# An antibody Fv against a Hymenobacter T9SS sorting domain

The binder covers a face of β-strands and an adjoining loop, where hydrophobic side chains lie among several arginines. This surface belongs to a T9SS type A sorting domain-containing protein from Hymenobacter, and the sequence shown may be just one domain of it.

Target: MALDSVSVYPNPAHIRATVAVPAVVGTTRATITLFDAQGTVVFEQPVSLLAGGSTAEVPLLGRAPGLYRVQVVAGGQRVARTLRVE

Starting antibody Fv: VH: QVQLVQSGGGVVQPRRSLRLSCAASGFTFSKTGMHWVRQAPGKGLEWVAVIAVDEGNKYYADSVKGRFTVSRDNSKNTLYLQMNSLRAEDTSVYYCARVNTDSRDLSDPITPLDTWGQGTLVTVSS VL: QPVLTQPPSASGSPGQRVTISCSGSSSDVDIDFVNWYQQLPGTAPKLLIYSNDKRPSGVPDRFSGSKSGTSASLAISGLQSEDEAVYYCAALDENIPFGVVFGGGTKLTVL

This is the structural model for those sequences.
């Protein structure tokens, strides 16, 4: 799947994390969602996808330390990644 | 003292519906994510569904998506699984389970299921 | 779809050490955070190890977990007859937020 190469860095992160989203054929947008450990959405942002892929920043300043999940949805595909916030 | 007590199982024909219940006690149910896991006879565990503390956040295994609905009633400390359009392959013991909420270890995985109900058998046969 | 692979069986004699492996593809599961469950015959599963190597209160220290690369292991030292059970590893699904993938289970026989 194209989204298999989605990466989130740095991990662990403190102030912000970058989500790198690859190009997805036939798709110009993605949605990035951050969930806390309890499954609550704490951040959501649309991202325009470029032909070479795109990056987006997830703000973390002021969030409680712990494990979070980052979801990326694009072109009917979905992946999730674990992000540790310190 | 933490308990999950299940009910609502039974024998049902294909394409019919059944609702399972899971009554919780001994912890703050409204602050706790809840899962359904099933086990077909003689087989392994298969994850079915999760409902978060925010009950609008629900996720399903592909095998049940569109047919099963997980829900919760925090005023009754009860978790539900509504199973519609039942198929023979849905025959299983269904377990409810809670996500560990008593740990203050912030490195905990967000899915450790530390308390399980006793299981309830659903048999789908013609 | 997502797969965690375990050997279907394992065996050992009382007092010995047994290990049970668990492996998956990083595109399918978050192998960095593995939980282990014990299911005694006729009972619900019980959480045995979480976050690769942590024991919940009440689990004896002869149960231990570890992880190396894309593989996780459960080790049982000082094997006892009551350890005869099916052991499941589990990890987060990399496609469904908060979805759980279970391994196929390892039936441990104590000889």

All structures and binding changes here come from computation, and none is measured at the bench. Residues are numbered sequentially along each chain, not by an antibody convention. Each variant is made from, and compared with, the best design so far, called the incumbent.

## Light-chain CDR3 and the target's strands

What does light-chain E94Q do to the starting design?

Prediction: Computed binding goes up sharply, and this variant becomes the incumbent. Light-chain Glu94 forms salt bridges with target Arg69 and Arg81, and its backbone pairs with that of target Ala80. Glutamine keeps the pairing, hydrogen-bonds to Arg69 and makes a backbone hydrogen bond with Arg81. A neutral amide may be cheaper to bury than a carboxylate, though the contacts alone do not explain so large a gain.

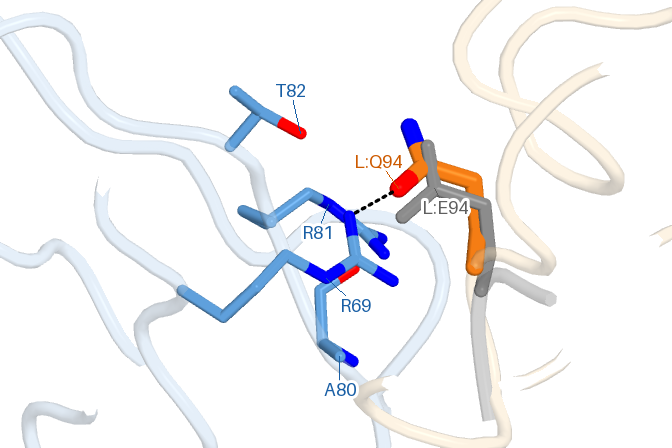
Light-chain E94Q, with the old side chain gray, the new one orange, and target Arg69, Ala80, Arg81 and Thr82 blue. Each close-up shows one of several predicted models, with close polar atoms joined by dashes; some don't hold up in repeat predictions, and the text doesn't count them.

How does the neighboring mutation, light-chain D93A, fare?

Prediction: The modelled interface improves, and the mutation is kept. Aspartate and alanine both make a backbone hydrogen bond with target Arg69, so the acid appears dispensable. Elsewhere, heavy-chain Asp108 gains a salt bridge with target Arg84 and light-chain Ile96 a backbone hydrogen bond with Arg69, while some packing against target Ala37 and Ala80 is lost. The benefit may come from this resettling.

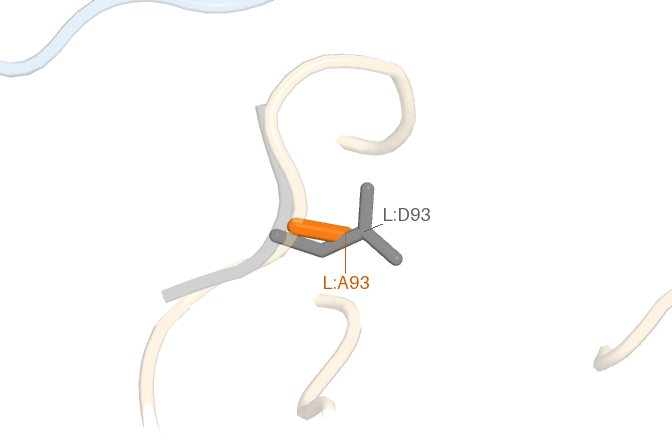
Light-chain D93A, with no target residue near enough to draw.

## Heavy-chain loops and the light-chain contacts beside them

What follows from reversing a CDR2 charge with heavy-chain D54R?

Prediction: This is expected to hurt badly, so the incumbent stays. Heavy-chain Asp54 only grazes target Gly39, Thr40 and Val41, and arginine grazes the latter two. Heavy-chain CDR3 gains packing against target Pro65 and Ala37, but its Asp108 loses the salt bridge with target Arg84. That loss may contribute, as may adding positive charge near an arginine-rich surface.

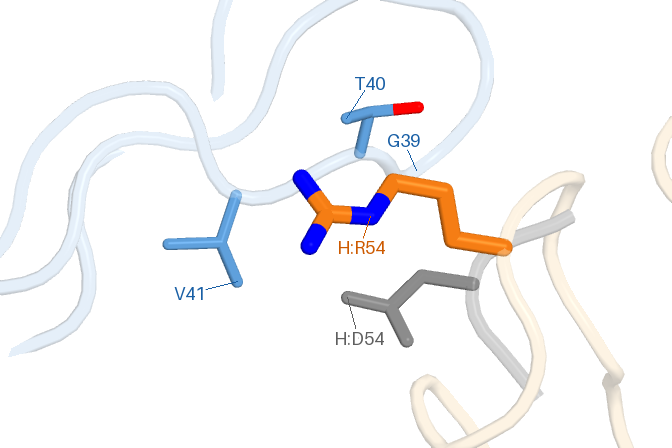
Heavy-chain D54R beside target Gly39, Thr40 and Val41.

What happens with heavy-chain P109S / light-chain F33Y?

Prediction: Computed binding goes up, and both mutations are carried forward. In light-chain CDR1, Tyr33 rests against target Leu67 and Thr82 as phenylalanine does, and adds a hydrogen bond to target Arg84. Heavy-chain residue 109, in CDR3, only brushes target Ala37 and Leu67 as either proline or serine. The tyrosine hydroxyl is a plausible cause, but neither mutation is tested alone.

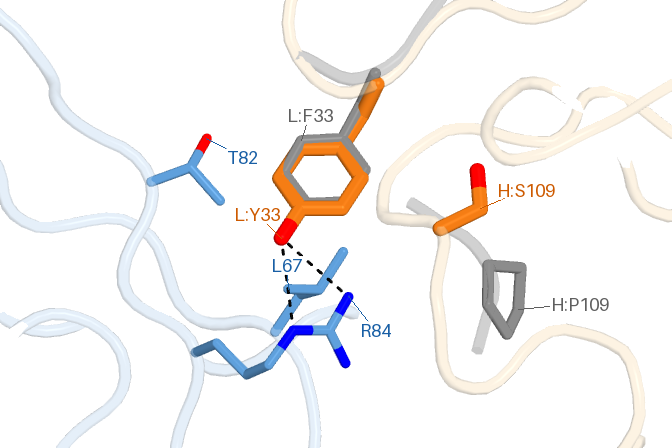
Light-chain F33Y and heavy-chain P109S with target Leu67, Thr82 and Arg84.

How does the interface respond to heavy-chain I110L / light-chain D30Q / light-chain F98V?

Prediction: The modelled interface deteriorates severely, and the variant is dropped. Heavy-chain Leu110 preserves isoleucine's contacts with target Ala37, Leu67 and Arg69. Light-chain Gln30 loses aspartate's hydrogen bond to target Thr82, and light-chain Val98 reaches target Gly39 but gives up the ring's contacts with Phe35 and Arg69. Hydrogen bonds from other binder residues to Gly39 and Arg69 also vanish, despite new heavy-chain packing on target Phe35 and Thr40. This variant cannot apportion the blame.

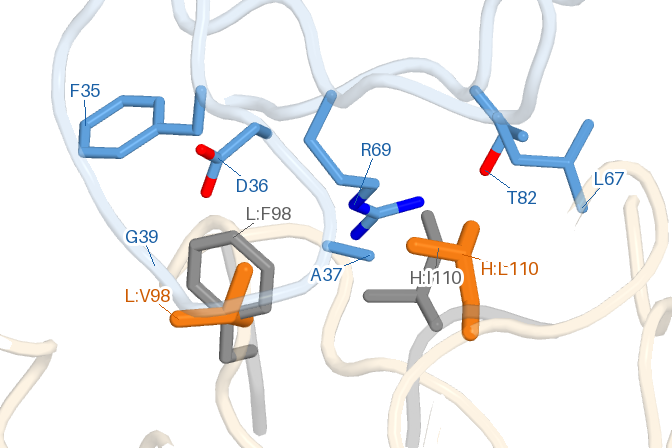
Heavy-chain I110L and light-chain F98V among target residues including Phe35, Ala37, Gly39, Leu67 and Arg69.

What is the effect of turning an acid into an amide with heavy-chain D108N?

Prediction: Computed binding holds about level, and the incumbent remains. The salt bridge from heavy-chain Asp108 to target Arg84 gives way to faint contact with target Gly66, Leu67 and Arg84. The bridge therefore seems to be worth little here, which weakens it as an explanation for the earlier results.

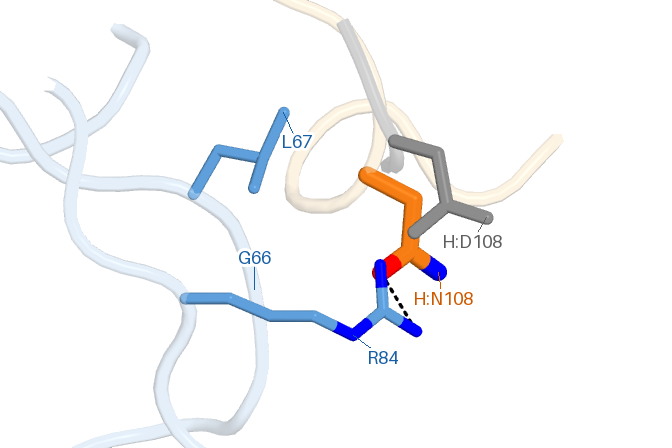
Heavy-chain D108N near target Gly66, Leu67 and Arg84.

## Around target Phe35, Gly39 and Arg69

How does light-chain P97L play out in CDR3?

Prediction: Computed binding goes down steeply, so proline stays. Light-chain Pro97 nestles against target Phe35 and Gln71 and makes a backbone hydrogen bond with target Arg69. Leucine keeps that bond and the Phe35 contact, but leans on Arg69 in place of Gln71. Proline's ring restricts the backbone, so the cost may lie in loop shape as well as the lost contact.

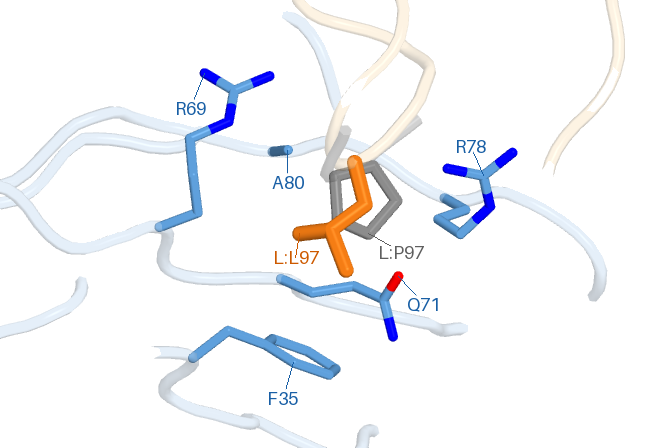
Light-chain P97L with target Phe35, Arg69, Gln71, Arg78 and Ala80.

What does shortening an amide side chain with light-chain Q94N do?

Prediction: The modelled interface is about as good as before, and glutamine is retained. Asparagine loses the hydrogen bond to target Arg69 but keeps the backbone pairing with target Ala80. Since both amides serve, the earlier gain at this position probably owes more to removing glutamate's charge than to glutamine's particular bond.

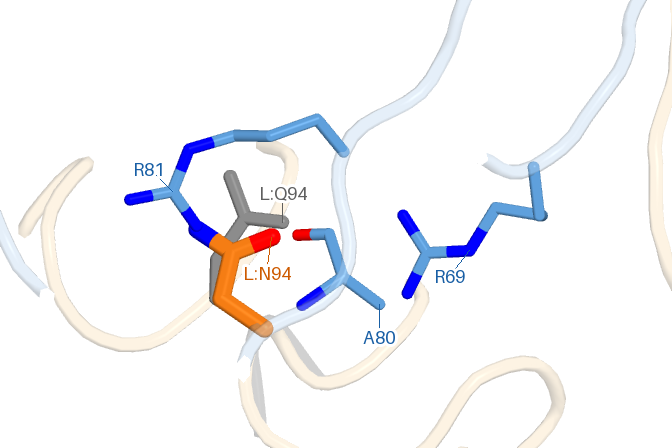
Light-chain Q94N beside target Arg69, Ala80 and Arg81.

And lengthening an acid with heavy-chain D54E?

Prediction: Little change in binding is expected, and the incumbent stands. Aspartate skims target Gly39, whereas glutamate settles against target Thr40, to no evident benefit. With two acids comparable and arginine far poorer, charge seems to matter more than close contact at this position.

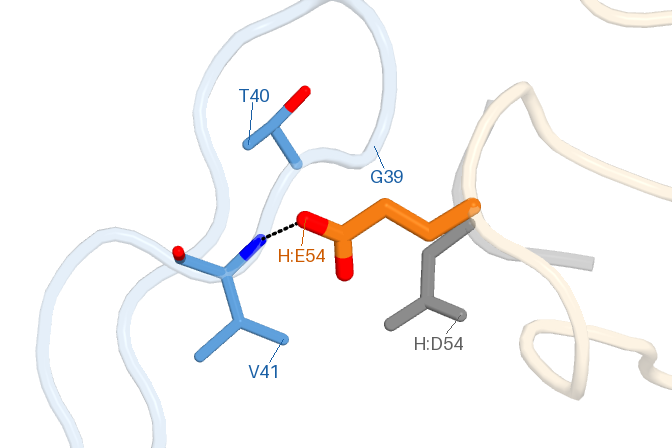
Heavy-chain D54E beside target Gly39, Thr40 and Val41.

What does light-chain F98V do on its own?

Prediction: It is expected to hurt and is not kept. Light-chain Phe98 spans target Phe35, Gly39 and Arg69, while valine reaches only Gly39. Heavy-chain Asn57 also loses its hydrogen bond to the Gly39 backbone. New heavy-chain contacts with target Phe35 and Gln38 apparently cannot replace the broad ring. The triple variant containing F98V falls further, suggesting that one or both of its other mutations add to the damage.

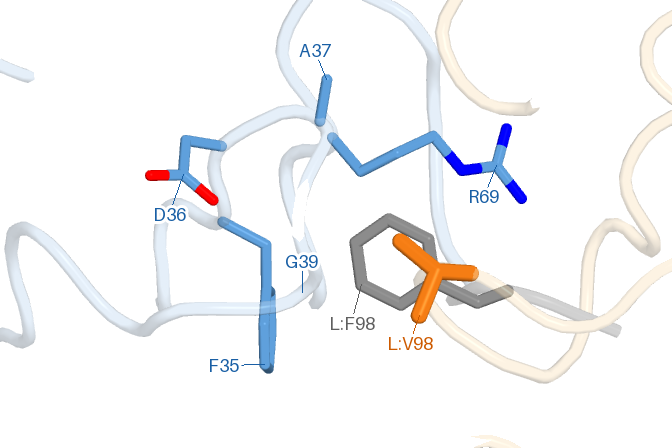
Light-chain F98V with target Phe35, Asp36, Ala37, Gly39 and Arg69.

## Around target Leu67 and Thr82

What comes of placing an acid in CDR3 with heavy-chain I110E?

Prediction: Computed binding goes down, leaving the incumbent in place. Heavy-chain Ile110 fits against target Ala37, Leu67 and Arg69. Glutamate hardly meets the first two and forms no salt bridge with the arginine. This spot seems to suit a nonpolar side chain, consistent with leucine preserving the same contacts earlier.

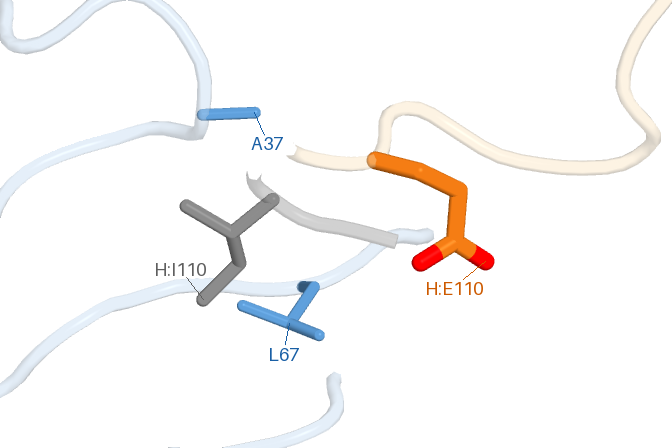
Heavy-chain I110E near target Ala37 and Leu67, with the old binder laid onto the new pose.

How does light-chain D30E fare in CDR1?

Prediction: Computed binding is essentially unchanged, so aspartate stays. Both acids hydrogen-bond to target Thr82, and the longer glutamate also lies against it. The site appears to tolerate the extra length without rewarding it.

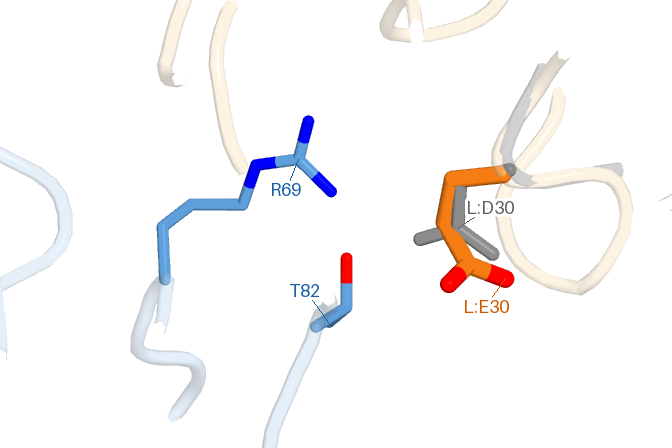
Light-chain D30E with target Arg69 and Thr82.

What results from heavy-chain S107R / light-chain D30N / light-chain Y33I?

Prediction: The combination is expected to hurt greatly and is set aside. Heavy-chain Arg107 presses against target Pro65 and Gly66 and pairs backbones with target Leu67, where serine makes only light contact. Light-chain Asn30 keeps the hydrogen bond to target Thr82. Light-chain Ile33 still touches Leu67 but loses tyrosine's contact with Thr82 and its bond to target Arg84, and light-chain Gln94 loses its bond to target Arg69. Removing the tyrosine is a reasonable suspect, as is the added positive charge, but neither is isolated.

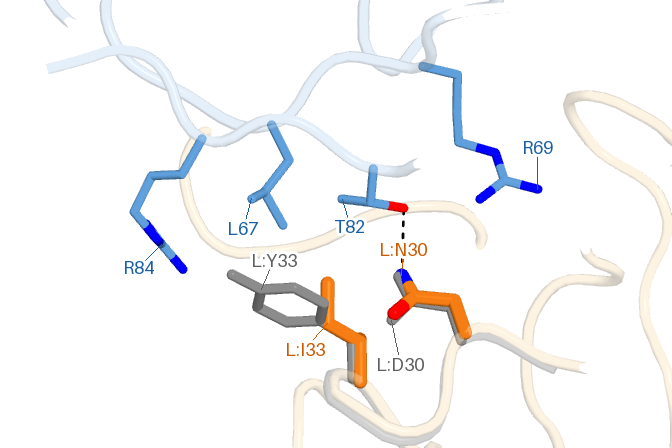
Light-chain Y33I/D30N with target Leu67, Arg69, Thr82 and Arg84.

## The CDR3 loops and heavy-chain CDR2

What does heavy-chain T111D do in CDR3?

Prediction: This mutation is expected to help, and it joins the incumbent. Neither threonine nor aspartate touches the target steadily, so contacts do not explain the gain. Long-range attraction to the target's arginines and an effect on loop shape are both possible.

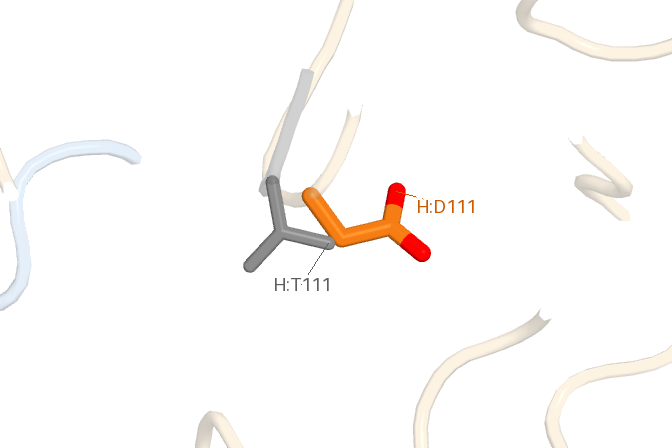
Heavy-chain T111D, with no target residue near enough to draw.

How does heavy-chain N57R / light-chain F98L compare with the incumbent?

Prediction: The modelled interface deteriorates markedly, and neither mutation is kept. Heavy-chain Arg57 trades asparagine's hydrogen bond to the target Gly39 backbone for contact with target Phe35 and Val41 and a salt bridge to target Glu44. Light-chain Leu98 loses the ring's hold on Phe35 and Arg69 of the target and merely skirts its Asp36, Ala37 and Gly39. The heavy chain also gains backbone hydrogen bonds at target Gln38 and loses backbone pairing at target Leu67. The result fits a need for Phe98, although the arginine's share is unknown.

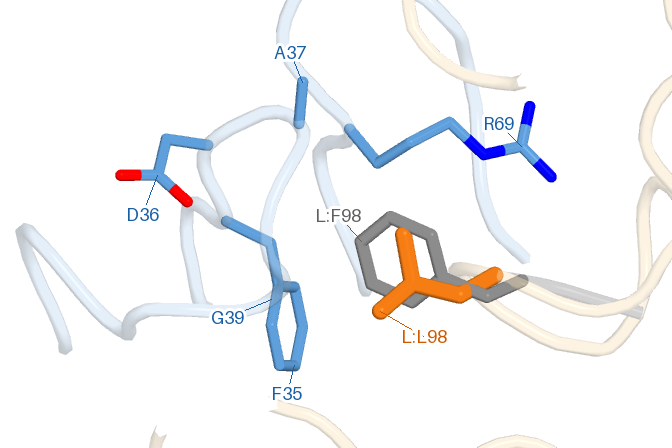
Light-chain F98L with target Phe35, Asp36, Ala37, Gly39 and Arg69.

What happens with heavy-chain A52R / light-chain A93N / light-chain I96L?

Prediction: The modelled interface improves, and all three mutations are carried forward. Heavy-chain Ala52 sits against target Gly39, whereas arginine hydrogen-bonds to the backbone of target Ala37 and Gln38. Both light-chain positions keep their backbone hydrogen bonds with target Arg69. Light-chain Pro97 gains contact with target Arg78, while the heavy chain loses backbone pairing with target Gln38 and Leu67 and packing against Ala37. Arginine's reach to the target loop may drive the gain, but no variant separates it from the others.

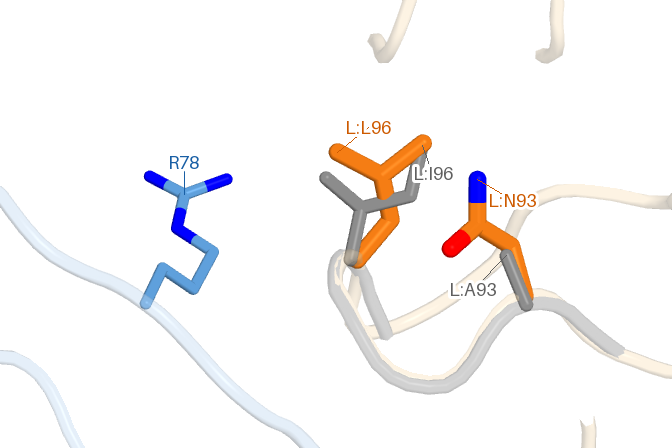
Light-chain I96L/A93N with target Arg78.

What is the effect of light-chain L92R in CDR3?

Prediction: Computed binding goes down a long way, and leucine is retained. Light-chain Leu92 lies against target Arg69. The variant cannot be placed on the target with confidence, so its contacts are unknown. Repulsion and crowding between the two arginines are a plausible cause.

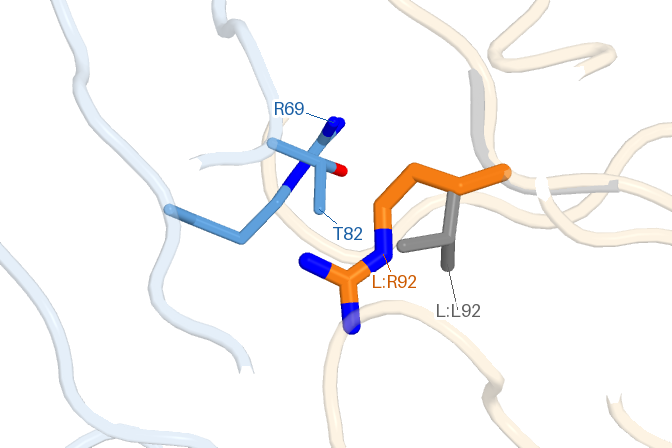
Light-chain L92R near target Arg69 and Thr82, with the variant laid onto the earlier design's pose.

## The whole interface

The best design overall carries heavy-chain A52R/P109S/T111D and light-chain F33Y/D93N/E94Q/I96L. Its computed binding is far above that of the start, and its interface is predicted with confidence.

Final design: VH: QVQLVQSGGGVVQPRRSLRLSCAASGFTFSKTGMHWVRQAPGKGLEWVAVIRVDEGNKYYADSVKGRFTVSRDNSKNTLYLQMNSLRAEDTSVYYCARVNTDSRDLSDSIDPLDTWGQGTLVTVSS VL: QPVLTQPPSASGSPGQRVTISCSGSSSDVDIDYVNWYQQLPGTAPKLLIYSNDKRPSGVPDRFSGSKSGTSASLAISGLQSEDEAVYYCAALNQNLPFGVVFGGGTKLTVL

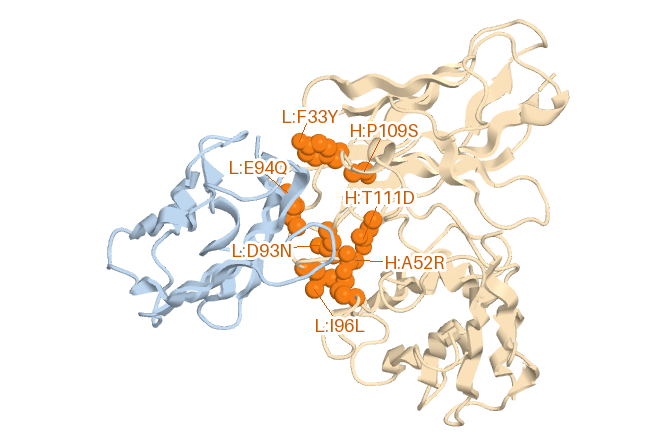
The final complex, with the target pale blue, the binder pale orange and side chains that differ from the start as orange spheres.

The predictions favor an interface built around target Arg69, held largely by nonpolar packing and backbone hydrogen bonds. In light-chain CDR3, that means leucine at 92, an uncharged residue at 93, an amide at 94, proline at 97 and an aromatic ring at 98, the last two also covering target Phe35. Heavy-chain 110 is best kept hydrophobic, against target Leu67 and Arg69.

Around this core, the favored design has light-chain Tyr33 reaching target Arg84 and heavy-chain Arg52 bonding to the target loop, though both are supported only in combination with other mutations. Heavy-chain Asn57 also bonds to that loop. Either acid serves at light-chain 30 and heavy-chain 54, and aspartate is preferred to threonine at heavy-chain 111.

The predictions argue against replacing light-chain Pro97 or Phe98 with aliphatic side chains, and against arginine at light-chain 92 or heavy-chain 54. They also caution against pairing every target arginine with an acid: neutral residues give better computed binding at light-chain 93 and 94 and at heavy-chain 110.